# A nanobody against a Zhouia STAS/SEC14 domain-containing protein

Target sequence: MNEKYKYYYDPNTRILYRAHYGNISIEDIFESWNLAIKNNLIPKDVNGFILDYRDANLNVNLADHKKIIAYFDTREDQFGGKKFAVLVDTPKNTVVPFVIEHTPKHYILKTFTTEEAAIDWMLNNEYP

Starting nanobody: QVQLVESGGGSVQPGESLRLSCQASGRPVSDLTTAWYRQAPGKQRELVARITSLGNTNYGDSAWGRFTISRDNTRNTVYLQMTSLNVEDTAVYYCNGFYPRIRRNFEGRSYWGRGTQVTVSS

This is the structural model for those sequences.
Amino acid sequence: MNEKYKYYYDPNTRILYRAHYGNISIEDIFESWNLAIKNNLIPKDVNGFILDYRDANLNVNLADHKKIIAYFDTREDQFGGKKFAVLVDTPKNTVVPFVIEHTPKHYILKTFTTEEAAIDWMLNNEYP
Amino acid sequence: QVQLVESGGGSVQPGESLRLSCQASGRPVSDLTTAWYRQAPGKQRELVARITSLGNTNYGDSAWGRFTISRDNTRNTVYLQMTSLNVEDTAVYYCNGFYPRIRRNFEGRSYWGRGTQVTVSS
């Protein structure tokens, strides 16, 4: 029973956490988020997302970063204006998220090496 | 396992001050994002103040400028200093602690105290 993804939603902060395990391809990214949307795993009032890749292998070509951006940009109802904190701690896993962080898009993404820094950033100006 | 125990509640008159304490056990408060929430009768629970594990603070709209959250790591305690209290501050105040164990242990954990009553009446 080797799960690639585990979700946890904290209703007090409205942060949706997703841990990643094993090899994660671009097809895995699209399929998993399609399922999350279909299965209503993303609360309408979600504040933001913490995506942890530290125990995974992010096997995505750098040239495909614009495809990932386009996937999320075209789903404004779920992702528009939302914060994504991405936990990465190896150069290989960091390259694509770091490029995405600095590319124009309709959501906000930032990379971190620790969950403490990610949570601190996510909660800064968290309440209206 | 984390336990949170609130203290310092009571009855005061408008304009007075109170300090609430949230004593943690089972884990250092420096590992937690700790918050005070309150719930008045018939109202939804609302954030009062939060301090992250890195020490940054946030305040709810009703607390801004009047309340201060702080943490004493040596006493394993988080405080809420409340000043200029008014009748609208009457509520049960709850301490919340959150420790996300994303790596290794997938799930984050949220802990609540039993609450402490604050009553402001003339």

The site on this Zhouia STAS/SEC14 domain-containing protein spans a helix (E115 to L123), strands bearing K6, Y8, Y17 and D52, and loops bearing N12, R54 and D55. The nanobody's CDR2 meets the helix, while CDR3 covers the strands and reaches the loops.

All structures and changes in binding here are predictions, not measurements. Numbering is sequential along each chain, with no antibody scheme. Mutations are always in the nanobody, and each trial is compared with the parent sequence, the best design so far.

## CDR3 over the strands, CDR2 beside the helix

Problem 1. Should N58D+P100G+I102F be considered a predicted downgrade from the parent sequence?

Solution. Yes, a downgrade, and the variant cannot be placed reliably. In the parent, CDR3's P100 rests against target Y17 and I119, and I102 against target Y17 and D52. Glycine may loosen the loop and phenylalanine may crowd it. CDR2's N58 only grazes target L123, N124 and N125.

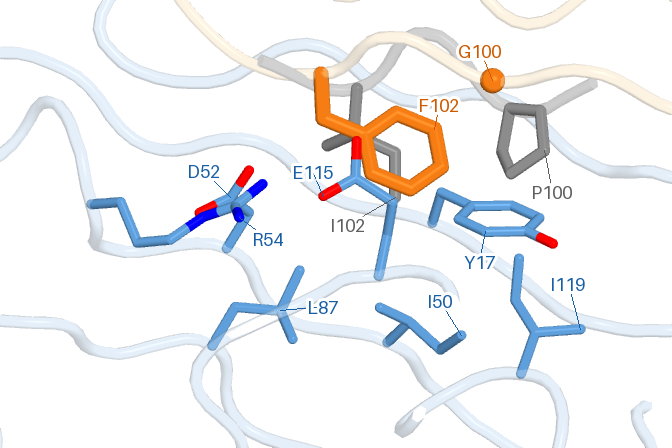
I102F and P100G near target Y17, D52 and I119, with old side chains gray, new ones orange and target residues blue. Throughout, dashed lines are the polar contacts of just the one model drawn; a bond that most other predictions lack is treated as absent in the text.

Problem 2. Is predicted binding impaired by F98V+F106K?

Solution. Yes, severely, with no dependable binding geometry. F98 covers target Y8, D10 and Y17, while F106 lies against target K6 and A19. Removing both CDR3 rings probably strips much of the nonpolar contact, and the new lysine may repel target K6.

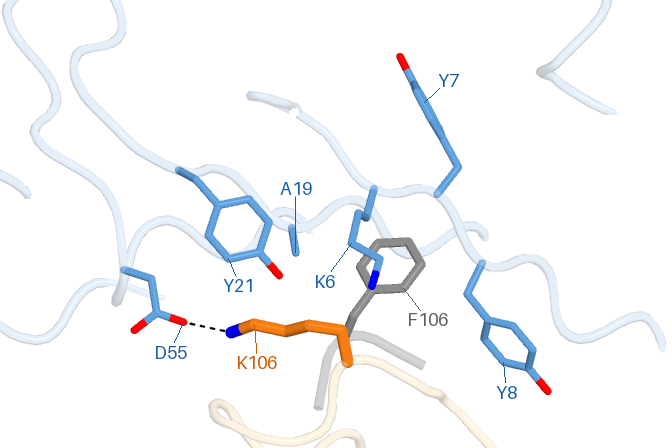
F106K near target K6, Y8 and A19.

Problem 3. Predicted gain, loss or no change from R50I+R103Y+F106W?

Solution. A large loss, leaving the placement uncertain. CDR2's R50 leans on target L123. CDR3's R103 forms salt bridges with target D55 and D89 and hydrogen-bonds to the backbone of target R54, despite their like charges. Tyrosine cannot make salt bridges, and tryptophan may be too bulky at 106.

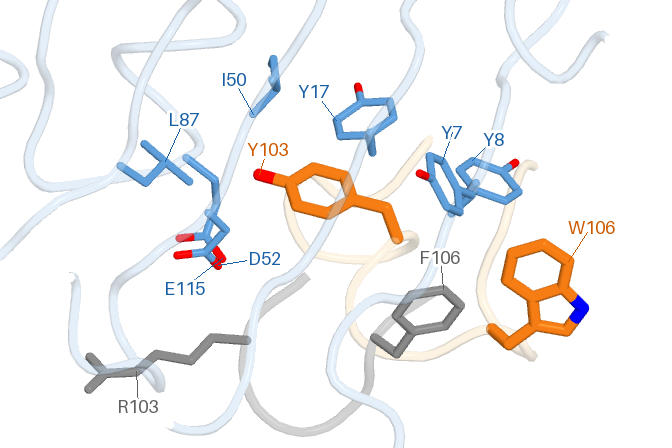
R103Y and F106W laid onto the parent's pose, with target Y8, Y17 and D52.

Problem 4. Would N58D+S110D be expected to help or hurt the interaction?

Solution. Hurt, badly, and no credible arrangement emerges. S110, late in CDR3, hydrogen-bonds to target N12. Aspartate there may be repelled by target D10, and D58 adds further negative charge against a site already rich in acids.

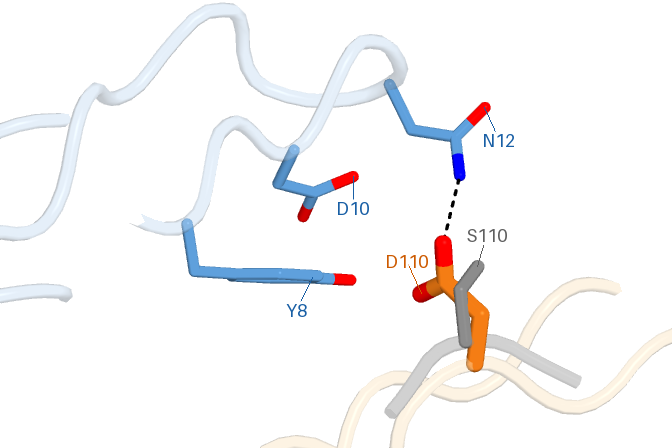
S110D near target Y8, D10 and N12.

Problem 5. Is S53R+N58F+R103W a predicted downgrade?

Solution. Yes, a steep one, with the complex poorly defined. CDR2's S53 merely brushes target E116, and N58 is similarly peripheral. Larger replacements could in principle add contact, but R103 again trades its salt bridges for a bulky ring, which may outweigh any benefit.

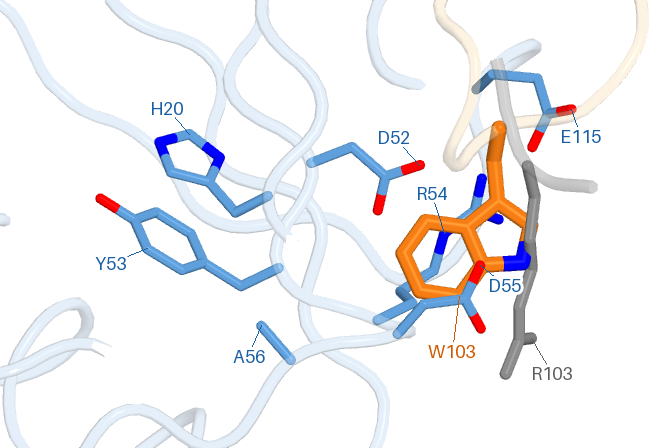
R103W laid onto the parent's pose, with target D52, R54 and D55.

## The helix and the D55 loop

Problem 6. Is predicted binding impaired by T33L+N56Q?

Solution. Not at all; it is greatly enhanced, and this variant becomes the parent sequence. In CDR1, T33 hardly reaches target I119 and L123, whereas L33 settles against L123. In CDR2, N56 hydrogen-bonds to target D120; the longer Q56 bonds to that residue's backbone and to target N124, touching both.

Elsewhere, framework Y37 gains packing against target N12, while T52 loses its packing against target D120. Added nonpolar contact and longer polar reach plausibly explain the gain, though their shares are unknown.

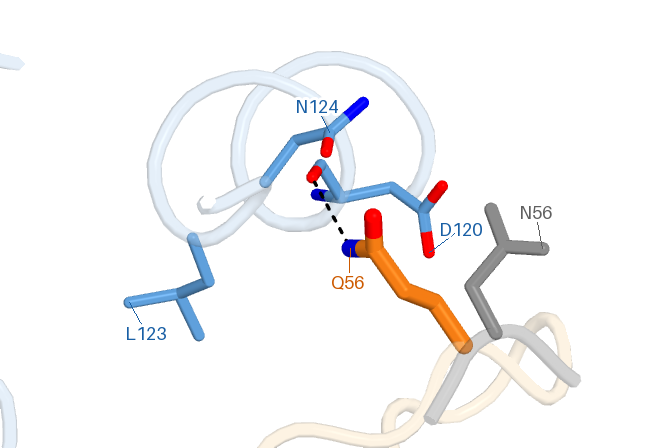
N56Q beside target D120, L123 and N124.

Problem 7. Predicted gain, loss or no change from L33D+F106R+S110T?

Solution. A heavy loss, without a trustworthy model of the complex. D33 would press a charge against nonpolar target L123. F106, which in this parent touches target K6, Y8, Y17 and A19, becomes another potential repellent of K6. T110 keeps a hydroxyl for target N12 and looks the mildest change.

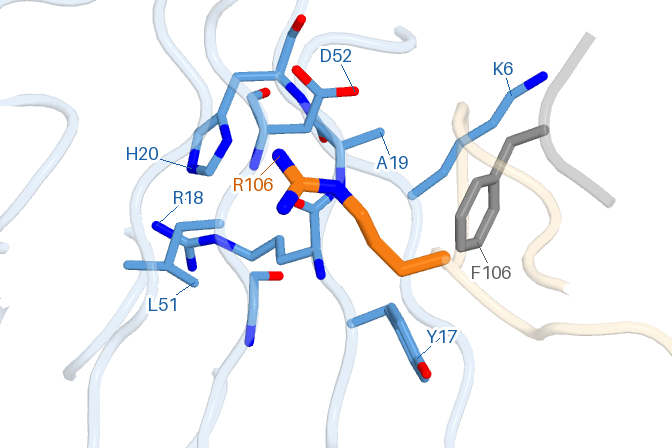
F106R laid onto the parent's pose, with target K6, Y17 and A19.

Problem 8. Would N96S+R104W be expected to help or hurt?

Solution. Hurt. Both positions lie in CDR3. N96 skims target N12, while S96 makes no lasting contact. R104 hydrogen-bonds through its backbone to target D55, which W104 scarcely meets. Since a backbone bond needs no particular side chain, its loss suggests that the loop shifts.

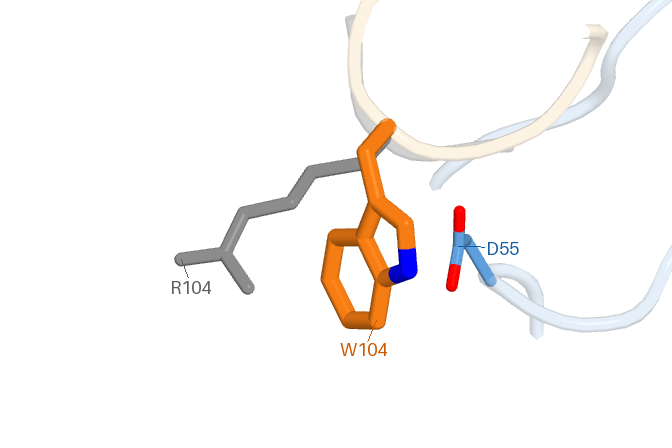
R104W beside target D55.

Problem 9. Should L33V+N58D count as a predicted downgrade?

Solution. Yes, a large one, and the pose is unreliable. Valine is nonpolar but may be too short to reach target L123. N58 now hydrogen-bonds to L123's backbone; if its amide is the donor, aspartate cannot substitute.

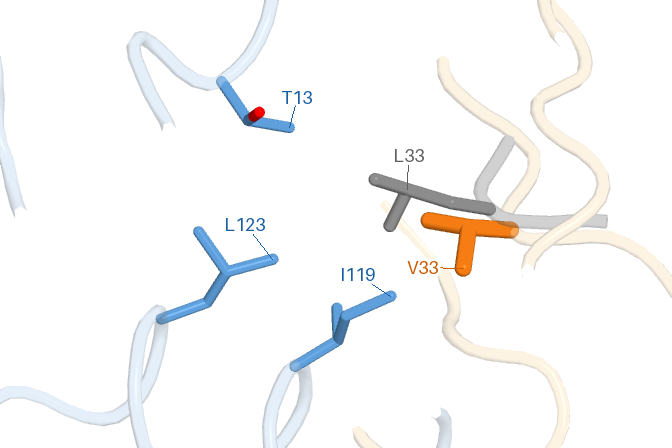
L33V near target I119 and L123.

## CDR3 between Y8 and E115

Problem 10. Is predicted binding impaired by R103N+F106H+G108I?

Solution. No, it is enhanced, and all three mutations join the parent sequence. N103 gives up arginine's salt bridges but fits against target D52 and D55, hydrogen-bonds to D55, and no longer puts a positive charge beside target R54. H106 keeps only the contact with target K6. G108 offered a backbone hydrogen bond to target Y8; I108 instead lies against target Y8 and Y17, which H106 no longer covers.

P100 also gains contact with target E115, R101 a salt bridge to it, and I102 contact with target R18, while Y37 loses its hydrogen bond to target N12's backbone. The loop seems to resettle as a whole. Evidently, salt bridges at 103 are dispensable in this setting.

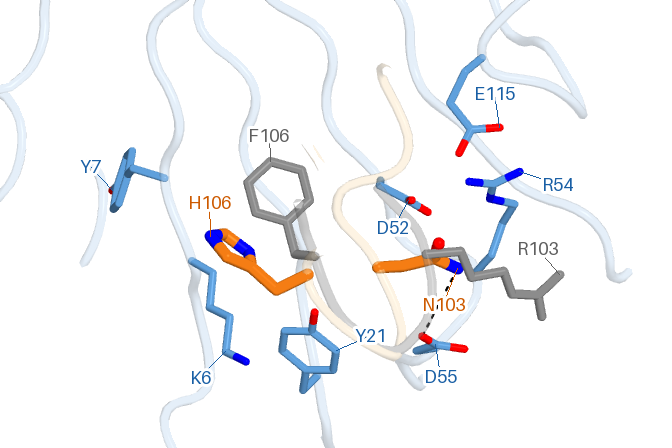
R103N and F106H with target K6, D52, R54 and D55.

Problem 11. Predicted gain, loss or no change from R101I+I102G?

Solution. A large loss. R101 bridges to target E115 and E116, whereas I101 simply touches E116. I102 lies across target Y17, R18 and A19, with a backbone hydrogen bond to target Y21; G102 only grazes target E115.

I108 also leaves target Y8 and Y17, and R104 loses its bond to target D55, suggesting that CDR3 has lost an anchor. New contacts, including R109's salt bridge to target E115 and Y37's restored bond to target N12, do not compensate.

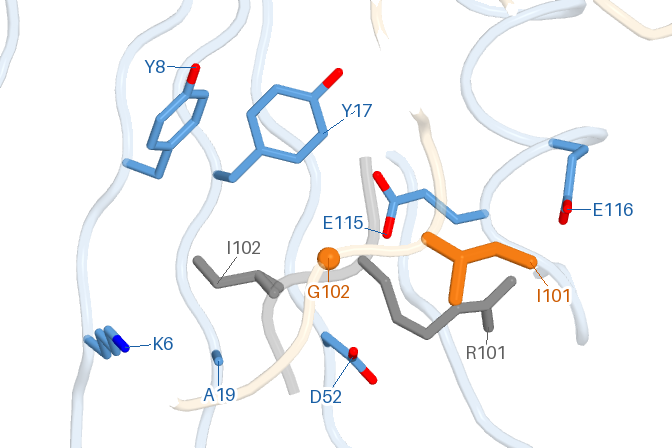
I102G and R101I with target Y17, A19, E115 and E116.

Problem 12. Would N96I+R101S be expected to help or hurt?

Solution. Hurt, greatly, leaving no convincing placement. Serine is too short and lacks the charge to replace R101's salt bridges with target E115 and E116. N96's faint contact with target N12 says little about what isoleucine does there.

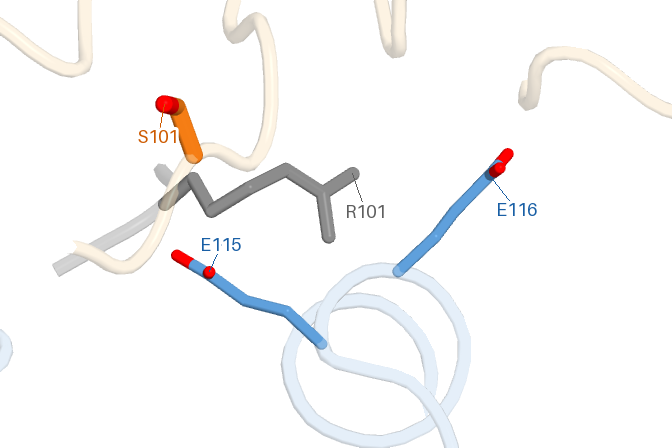
R101S near target E115 and E116.

## The helix face and CDR3

Problem 13. Is L54R+H106L+I108G a predicted downgrade?

Solution. Yes, a major one. In CDR2, the new arginine keeps L54's contacts with target E116 and D120 and adds A117, but forms no salt bridge. L106 touches target Y8 as well as K6. G108, however, makes no steady contact.

I102 also loses target Y17 and R18, and R101 leaves target E115 for target D52 and D55. This rearrangement suggests that I108 helps hold CDR3 on the strands, although the reversion is not tested alone.

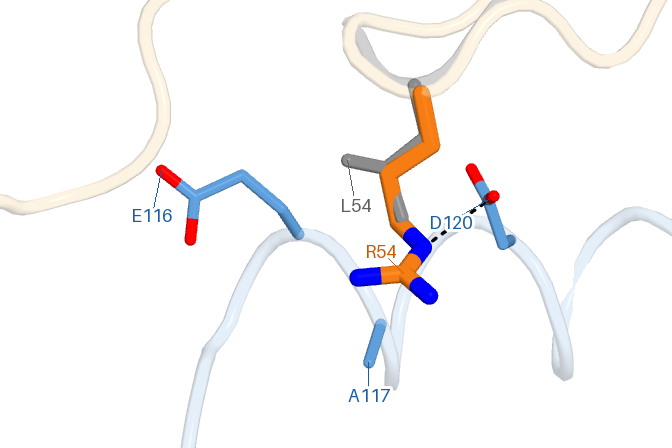
L54R beside target E116, A117 and D120.

Problem 14. Is predicted binding impaired by L33Y+N58T+R104V?

Solution. Yes, sharply, and the binding mode is uncertain. Tyrosine may overfill the space by target L123, and threonine may miss N58's hydrogen bond to that residue's backbone. Branched valine could distort the stretch where R104's backbone meets target D55.

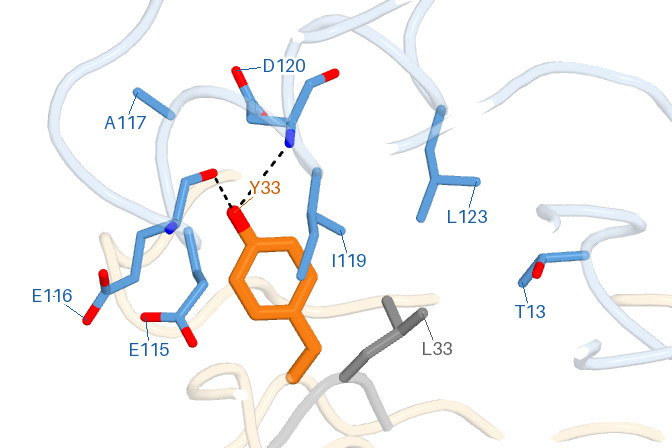
L33Y near target I119, D120 and L123.

Problem 15. Predicted gain, loss or no change from L54I+N103Y?

Solution. A large loss, with no reliable fit. Isoleucine branches closer to the backbone than leucine and may sit poorly against target E116 and D120. Tyrosine probably cannot reproduce N103's compact fit against target D52 and D55. Every aromatic tried at 103 accompanies a large loss, though always alongside other mutations.

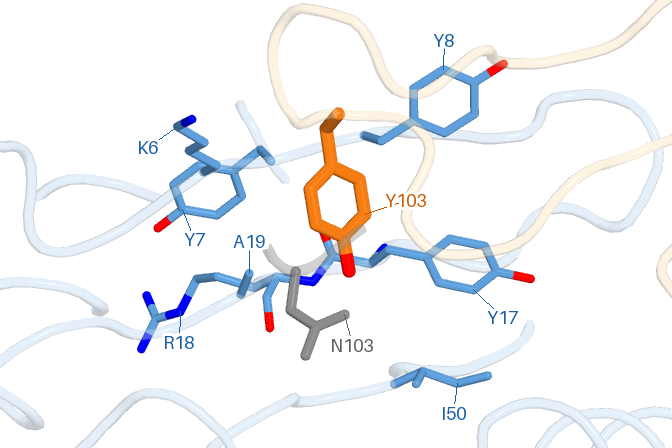
N103Y laid onto the parent's pose, with target Y8, Y17 and A19.

## What this target wants

The best design, from trial 10, carries T33L+N56Q+R103N+F106H+G108I. Its predicted binding is far better than the start's, and its interface is modelled with confidence.

Final nanobody: QVQLVESGGGSVQPGESLRLSCQASGRPVSDLLTAWYRQAPGKQRELVARITSLGQTNYGDSAWGRFTISRDNTRNTVYLQMTSLNVEDTAVYYCNGFYPRINRNHEIRSYWGRGTQVTVSS

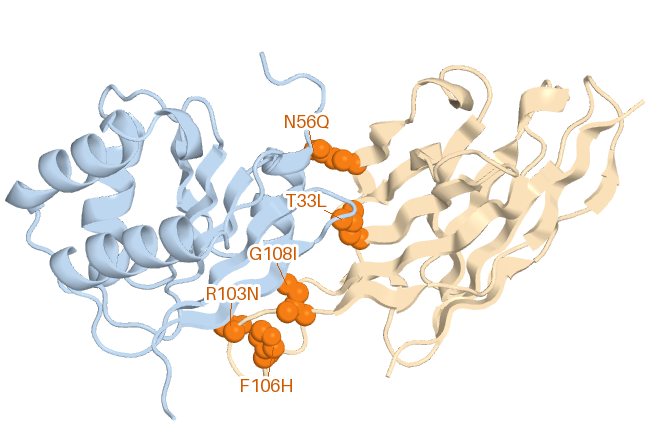
The final complex, with the target pale blue, the nanobody pale orange and side chains that differ from the start as orange spheres.

Because mutations always come in groups, preferences at single positions remain inferences. On the target's strands, the predictions favor nonpolar cover around Y8 and Y17 from nanobody F98, I102 and I108, with H106 beside target K6. Framework Y37 and W112 flank target N12.

Along the helix, they favor leucine at nanobody 33 against target L123, and T52, L54 and Q56 around target D120. Nanobody N58 bonds to the target backbone, P100 rests on target E115 and I119, and R101 supplies positive charge to target E115 and E116. At target D55, they favor a compact polar N103 and the backbone bond from R104.

The predictions argue against aromatics at nanobody 103, positive charge at 106, aspartate at 58 or 110, and shorter, charged or bulkier replacements for L33. They also disfavor removing R101's charge or trimming the nonpolar side chains that hold CDR3 against the strands.